Researcher: The target is a DUF3791 domain-containing protein from Methanomethylophilus alvi: MTELNPKKVSEYVIAAFSEAHGMSVSDAREFIDRYGGTEYIERCYKSFAHMMAPDMVNTLRRHIEWAGGTCPPIVRTDI

The starting binder is a nanobody: QVQLQESGGGLVQPGGSLRLSCAASGTPIVFITMGWYRQAPGKERELVASIDSDDNIKYAESVEGRFTISRDNVKNTLYLQMNSLKPEDTAMYYCRDEDSDSWGQGTQVTVSS

Predicted starting complex, target first:
């Protein structure tokens, strides 16, 4: 069994989100946390771990928008 | 679901070096346990090196100190740096996703004078 850790997955997704939107990691974390995004990633961590980074970012964006947030535009599509 | 493609094998003299690459697609390898295996003619496939998601590394005793496993999470690529190669290192080398039991097609390493 893989030693997969929900926090390792959420940190990876937060970093990918930061890169995709041209934000600092701390700004991305604060924005994501405002809409329960870290908890969402960690609850679904096994699914996130099977996505490549662009899909992780889009999945998290959909959650944030569903939760009432407005995501900034994506500035890097290769993440 | 992971797809693996090895490269970097070839013919090299004893004492030489090669670096093997395994390009992975379909899942980030940072979250899984990856390994290099080898199989010489007439022998069983054996573990050479593995690296898990926490960067815990294991080596076969016969290669420790000479081979180095690593990965590049941006390129999603696993590496095996092989130094001080010996004729007994001659084998087909395979990349493996330990979690899904997926294998690449292999790359031949031949160490001969």
């Amino acid at each position: 069994m893989t030693e997969l850790n929900p926090k390792k997955v959420s940190e990876y997704v937060i970093a990918a989100f930061s890169e995709a939107h041209g934000m600092s990691v701390s700004d991305a974390r604060e924005f994501i946390d405002r809409y329960g995004g870290t908890e969402y990633i960690e609850r679904c961590y096994k699914s996130f771990a099977h996505m490549m980074a662009p899909d992780m970012v889009n999945t998290l964006r959909r959650h944030i928008e569903w939760a009432g947030g407005t995501c900034p535009p994506i500035v890097r599509t290769d993440i | 679901q992971v797809q693996l493609q090895e490269s970097g094998g070839g013919l090299v003299q004893p004492g030489g070096s090669l670096r093997l690459s395994c390009a992975a697609s379909g899942t980030p390898i940072v979250f899984i346990t990856m390994g290099w295996y080898r199989q010489a003619p007439g022998k069983e496939r054996e573990l050479v090196a593995s690296i898990d998601s926490d960067d815990n590394i294991k080596y076969a005793e016969s290669v420790e100190g000479r081979f180095t496993i690593s990965r590049d999470n941006v390129k999603n690529t696993l590496y095996l740096q092989m130094n001080s190669l010996k004729p007994e290192d001659t084998a087909m080398y395979y990349c493996r996703d330990e979690d899904s039991d997926s294998w690449g097609q292999g790359t031949q390493v031949t160490v001969s004078s």

How does it sit?

Modeller: Mainly on its CDR1 loop, with residues numbered sequentially rather than by an antibody scheme. The binder's Phe31 lies against the target's Leu4, Lys8, Val9, Tyr12, Ala49 and Met56, a largely hydrophobic patch. Val30 also meets Tyr12, Pro28 rests on Met51 and Met52, and Thr27 hydrogen-bonds to the Ala49 backbone. In CDR2, the Ser53 backbone hydrogen-bonds to the target's Lys8, and in CDR3, Asp99 hydrogen-bonds to its Thr2. All structures and effects of substitutions here are computer predictions, not measurements.

Researcher: With that design as the reference, what does p.Val30Ile in CDR1 do?

Modeller: Computed binding is essentially unchanged, so the reference stays. Val30 leans on the target's Tyr12, and isoleucine offers similar branched, nonpolar chemistry with an extra carbon. The variant's placement is uncertain, however, so whether that contact survives is unclear.

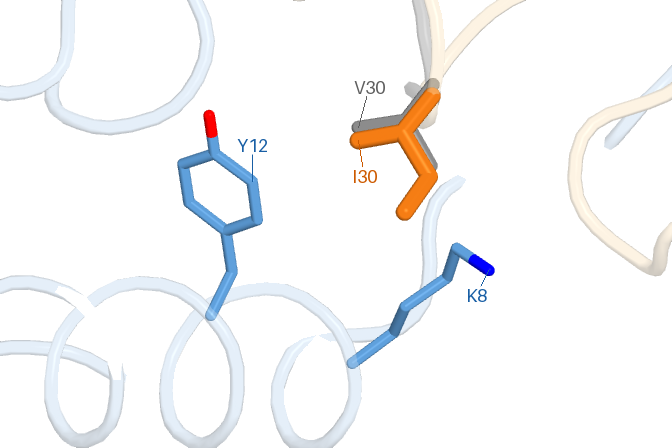
Binder substitution p.Val30Ile near target Lys8 and Tyr12, with the old side chain gray, the new one orange and target residues blue. Throughout, dashed lines are the polar contacts of just the one model drawn; the text counts only contacts that most of the models share.

Researcher: What about p.Gly26Tyr and p.Phe31Leu in CDR1, with p.Asp99Ala in CDR3?

Modeller: Computed binding goes up, and this becomes the reference. Tyr26 skims the target from Ala49 to Met52, Leu31 keeps only Tyr12 from phenylalanine's patch, and Ala99 gives up the Thr2 hydrogen bond. The binder shifts: Pro28 leaves the target's Met52 for Tyr12 and Met56, while Ser53 rests against Lys8 without its hydrogen bond. The smaller leucine may let the loop settle differently, but no single substitution can take the credit.

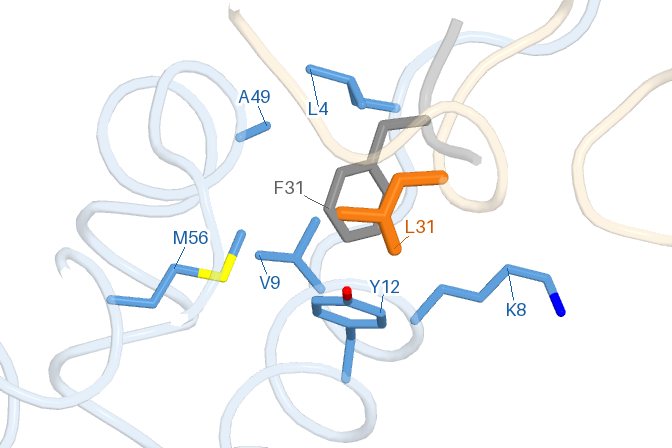
Binder p.Phe31Leu among target Leu4, Lys8, Val9, Tyr12, Ala49 and Met56.

Researcher: And p.Tyr26Glu and p.Pro28Ser in CDR1, plus p.Ser53Thr in CDR2?

Modeller: Computed binding goes down sharply, and the variant cannot be placed reliably. Serine replaces a rigid, nonpolar proline lying against the target's Tyr12 and Met56, glutamate brings charge near Met51 and Met52, and threonine adds a branch beside Lys8. Any of these could contribute.

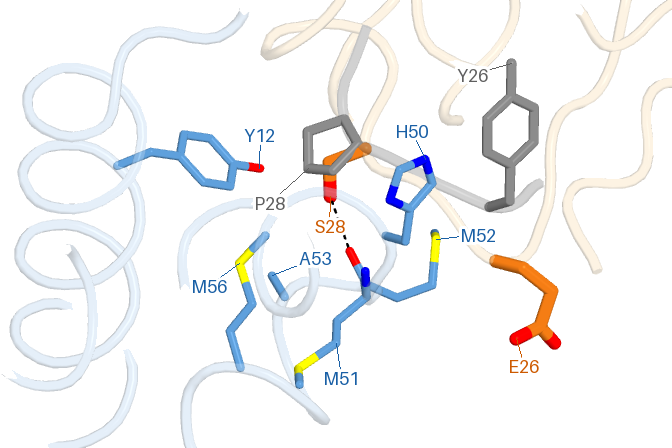
Binder p.Pro28Ser and p.Tyr26Glu near target Tyr12, His50, Met51, Met52 and Met56.

Researcher: Suppose p.Tyr26Gly and p.Leu31Phe restore the original residues, alongside p.Asp101Arg in CDR3?

Modeller: Down goes computed binding, so the reference holds. Phe31 regains most of its broad patch, and the binder's Asp52 and Ser53 hydrogen-bond to the target's Thr2 and Lys8. But Pro28 trades Tyr12 and Met56 for Met51, and Gly26 only grazes His50 and Met52. Neither residue at binder position 101 holds a lasting contact. Proline's seating may matter more than phenylalanine's reach, though the substitutions are not separated.

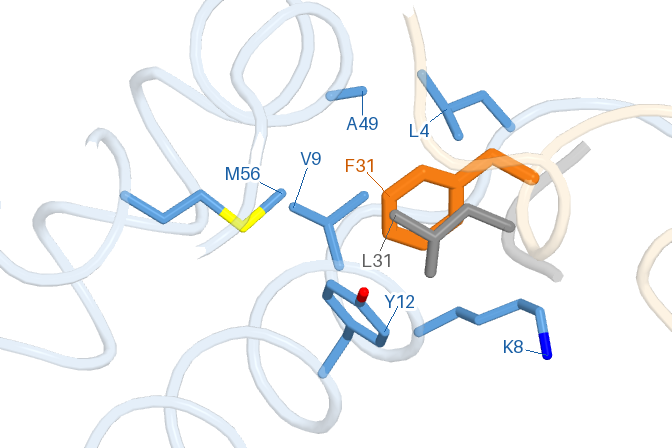
Binder p.Leu31Phe with target Leu4, Lys8, Val9, Tyr12, Ala49 and Met56.

Researcher: What happens with p.Thr27Tyr alone, in CDR1?

Modeller: Computed binding goes up by a large margin, making this the new reference. Threonine's hydrogen bond to the target's Ala49 backbone gives way to a ring lying against His50 and Met51, both good partners for an aromatic face. The binder's Ile32 also reaches His50, and its Thr33 hydrogen-bonds to the backbones of Thr2 and Glu3, while framework residue Asn76 lets go of Met52. The ring seems to help the whole loop engage.

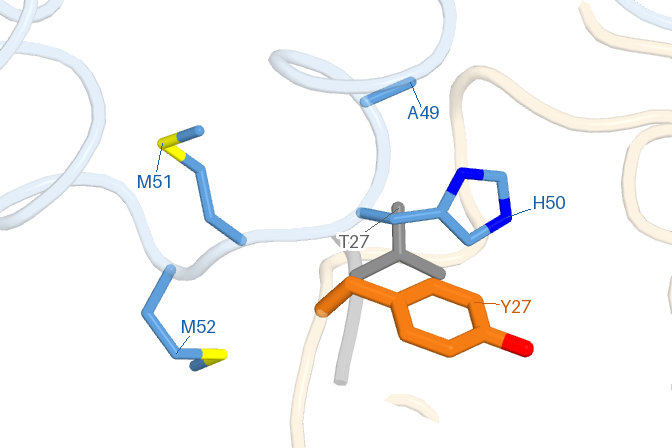
Binder p.Thr27Tyr beside target Ala49, His50, Met51 and Met52.

Researcher: How do p.Leu31Phe and p.Ile32Arg in CDR1 fare with p.Asn56Ser in CDR2?

Modeller: There is a steep fall in computed binding, with no dependable pose. In the reference, Leu31 fits against the target's Lys8, Val9 and Tyr12, Ile32 against His50, and Asn56 brushes Met1. Phenylalanine might crowd its site, or the long, charged arginine might suit His50 poorly. Serine's share is unknown.

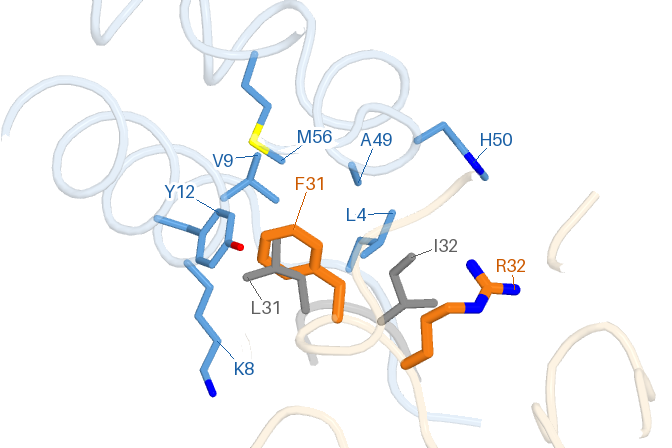
Binder p.Leu31Phe and p.Ile32Arg near target Lys8, Val9, Tyr12 and His50.

Researcher: And p.Ile57Val in CDR2?

Modeller: Computed binding holds about level, and the reference is kept. Isoleucine only grazes the target's Met1, and the shorter valine has no persistent partner. That marginal touch appears to contribute little.

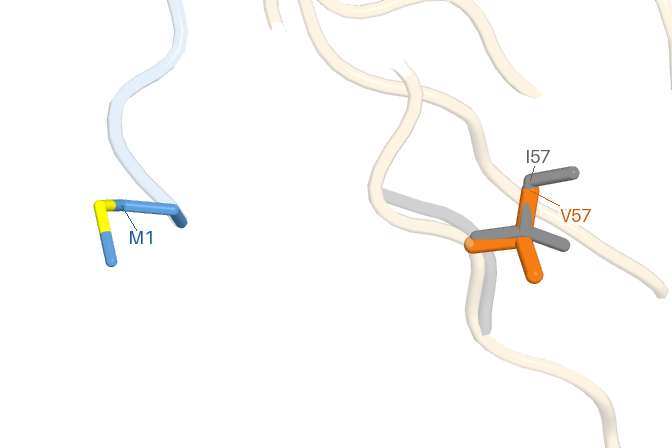
Binder p.Ile57Val near target Met1.

Researcher: What does p.Tyr26Phe do in CDR1?

Modeller: It leaves computed binding much as it is, and tyrosine stays. Either ring makes only glancing contact with the target's His50, Met51 and Met52, suggesting that the hydroxyl is dispensable.

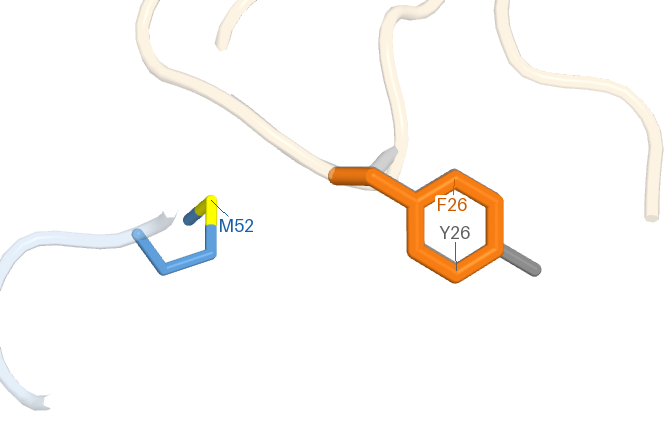
Binder p.Tyr26Phe near target Met52.

Researcher: What if CDR1 takes p.Tyr26Gly, p.Tyr27Thr and p.Leu31Phe together?

Modeller: Computed binding goes down a long way, and the pose becomes uncertain. This restores the starting CDR1, removing the rings near the target's His50 and Met51 and putting more bulk by Lys8, Val9 and Tyr12. Losing Tyr27 probably matters, given its effect alone, but the other reversions may add to the drop.

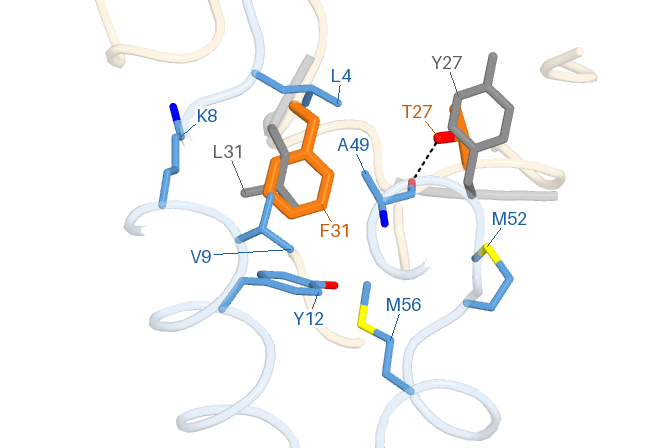
Binder p.Leu31Phe and p.Tyr27Thr with target Lys8, Val9, Tyr12, Ala49 and Met52.

Researcher: And p.Tyr27Gln by itself?

Modeller: A large drop in computed binding follows, with no trustworthy placement. Glutamine can hydrogen-bond, but lacks the broad ring that tyrosine lays against the target's His50 and Met51. With threonine also weaker in the predictions, this site seems to favor aromatic surface over polar groups alone.

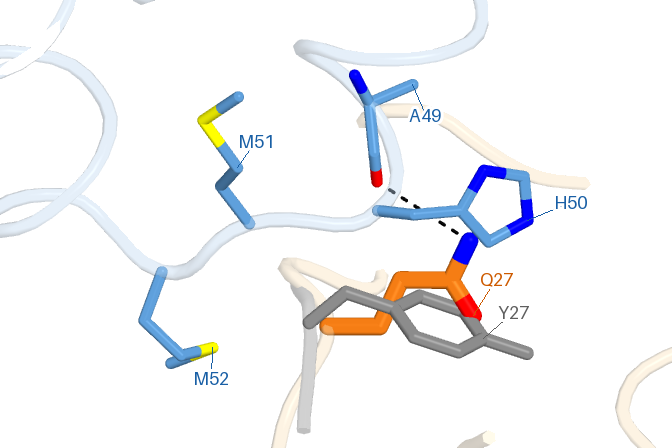
Binder p.Tyr27Gln beside target Ala49, His50, Met51 and Met52.

Researcher: How about p.Ile32Thr and p.Thr33Met in CDR1, with p.Ser53His in CDR2?

Modeller: For that variant computed binding goes down heavily, and where it sits is unresolved. Ile32 gives up nonpolar surface facing the target's His50. Methionine replaces the compact Thr33, which touches Met1 and Glu3 and hydrogen-bonds to the Thr2 backbone, and histidine adds bulk beside Lys8. The cause cannot be narrowed to one of them.

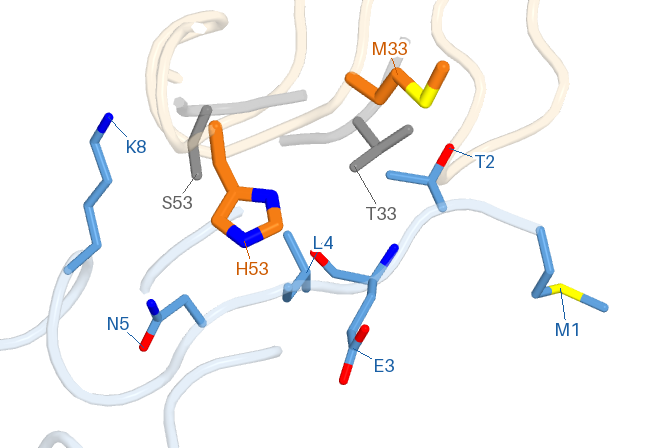
Binder p.Thr33Met and p.Ser53His near target Met1, Thr2, Glu3 and Lys8.

Researcher: What comes of p.Ser53Asp and p.Ile57Thr in CDR2, plus p.Ser100Tyr in CDR3?

Modeller: Computed binding goes down substantially. Asp53 stays against the target's Lys8 and gains a backbone hydrogen bond to it, while the binder's Leu31 reaches Ala49. But Tyr100 loses serine's contact with His50, and Thr57 no longer brushes Met1. Ile32 also leaves His50, and Thr33 loses Met1 and its bond to Thr2. These scattered losses plausibly outweigh the gains.

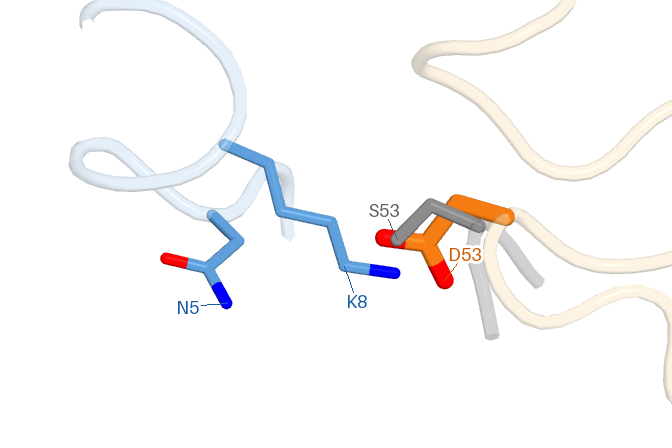
Binder p.Ser53Asp beside target Asn5 and Lys8.

Researcher: And p.Asp52Val in CDR2?

Modeller: Computed binding takes a large step down, and the pose is in doubt. The binder's Asp52 sits against the target's Met1. Valine might seem a natural partner for methionine, so that contact does not explain the result. Aspartate may help shape CDR2 or suit the charged amino terminus nearby.

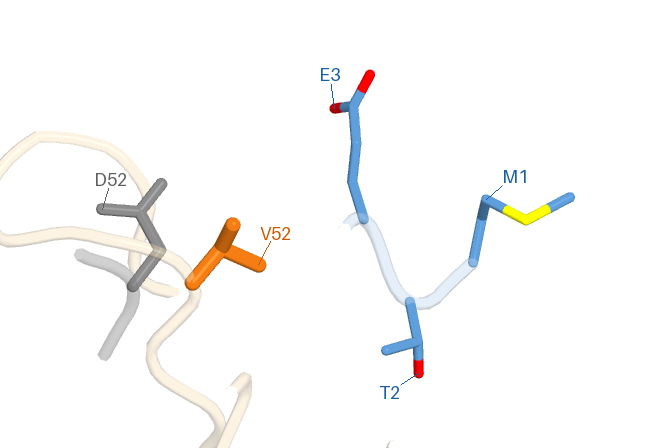
Binder p.Asp52Val near target Met1, Thr2 and Glu3.

Researcher: What about p.Glu98Gly in CDR3?

Modeller: That sends computed binding far down. Glu98 lies against the target's Glu3, whereas glycine only skims Met1. A contact between like charges hardly accounts for so much, and glycine's flexibility may instead unsettle this short loop.

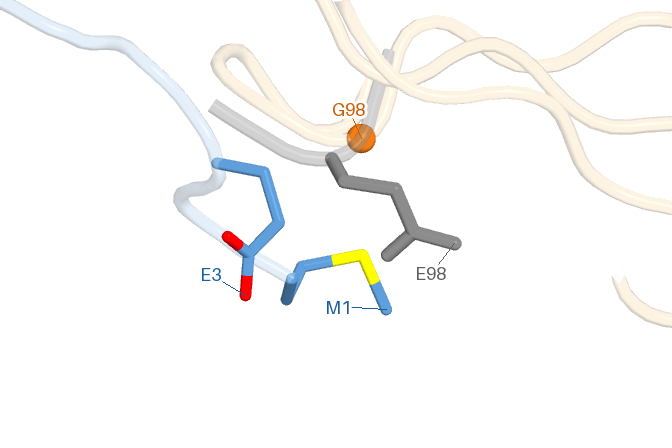
Binder p.Glu98Gly near target Met1 and Glu3.

Researcher: How does p.Pro28Phe in CDR1 turn out?

Modeller: Computed binding goes down steeply, leaving no reliable pose. Proline nestles among the target's Tyr12, Met52 and Met56. Phenylalanine is nonpolar too, but larger, and frees the backbone. The earlier serine variant also falls, albeit with other substitutions, so proline's compact, rigid shape may be what counts.

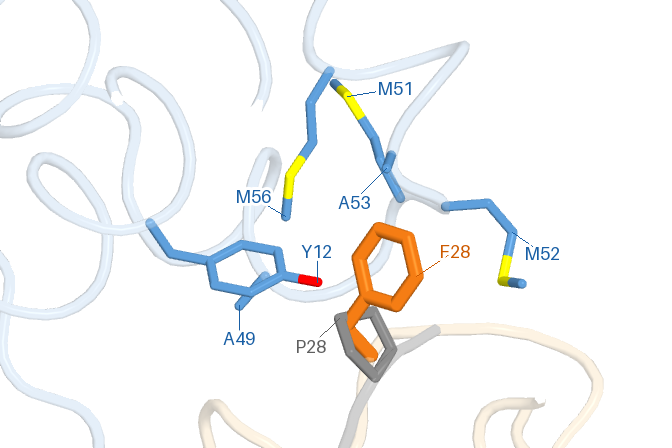
Binder p.Pro28Phe among target Tyr12, Met51, Met52 and Met56.

Researcher: And p.Thr33Leu in CDR1?

Modeller: Computed binding goes up, and the variant becomes the reference. Leucine loses the side-chain hydrogen bond to the target's Thr2, but lies along Met1, Thr2 and Glu3 and keeps the backbone-to-backbone bond with Glu3. The binder's Glu98 drops its Glu3 contact. Added nonpolar surface probably repays the lost bond. The earlier methionine came with other substitutions, so it does not rule out hydrophobic residues here.

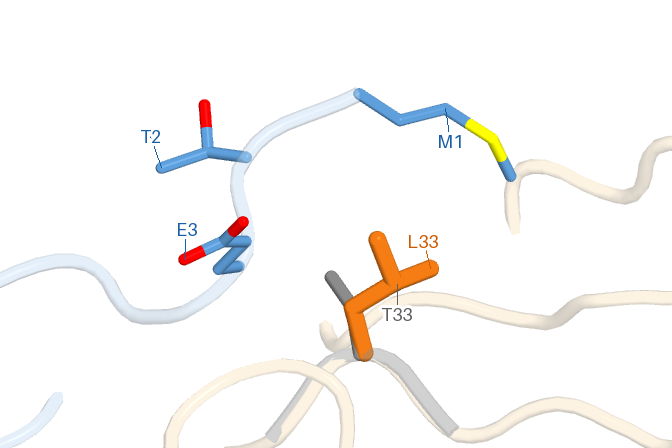
Binder p.Thr33Leu along target Met1, Thr2 and Glu3.

Researcher: Which design is best overall?

Modeller: That one, with a confidently predicted interface and computed binding far above the start. It carries p.Gly26Tyr, p.Thr27Tyr, p.Phe31Leu, p.Thr33Leu and p.Asp99Ala: QVQLQESGGGLVQPGGSLRLSCAASYYPIVLILMGWYRQAPGKERELVASIDSDDNIKYAESVEGRFTISRDNVKNTLYLQMNSLKPEDTAMYYCRDEASDSWGQGTQVTVSS

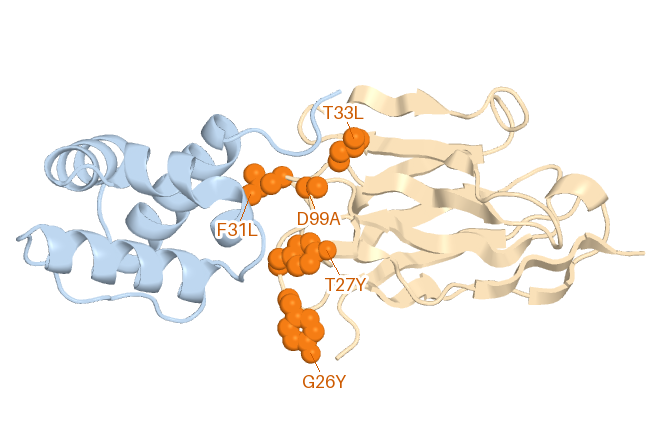
The final complex, with the target pale blue, the binder pale orange and side chains differing from the start as orange spheres.

Researcher: So what does this target want from a binder?

Modeller: The predictions favor a largely nonpolar CDR1 spanning the target's helices and adjoining loops. The clearest preferences are an aromatic Tyr27 against the target's His50 and Met51, a compact Pro28 against Tyr12 and Met56, and Leu33 along Met1 to Glu3, backed by a backbone hydrogen bond. The binder's Val30 and Leu31 cover Tyr12, with Leu31 also reaching Lys8 and Val9, and Ile32 meets His50, though the preferences at 31 and 32 rest on combined substitutions.

Around that core, the binder's Asp54 forms a salt bridge with Lys8, Asp97 hydrogen-bonds to His50, and Ser100 touches it too. Asp52 and Asn56 flank the target's Met1, while Ala99 meets Glu3 and Leu4. Binder positions 26 and 57 tolerate the conservative swaps tried. The predictions argue against threonine or glutamine at 27, a bulky ring at 28, valine at 52 and glycine at 98, and against assuming that an extra hydrogen bond outweighs a well-seated loop.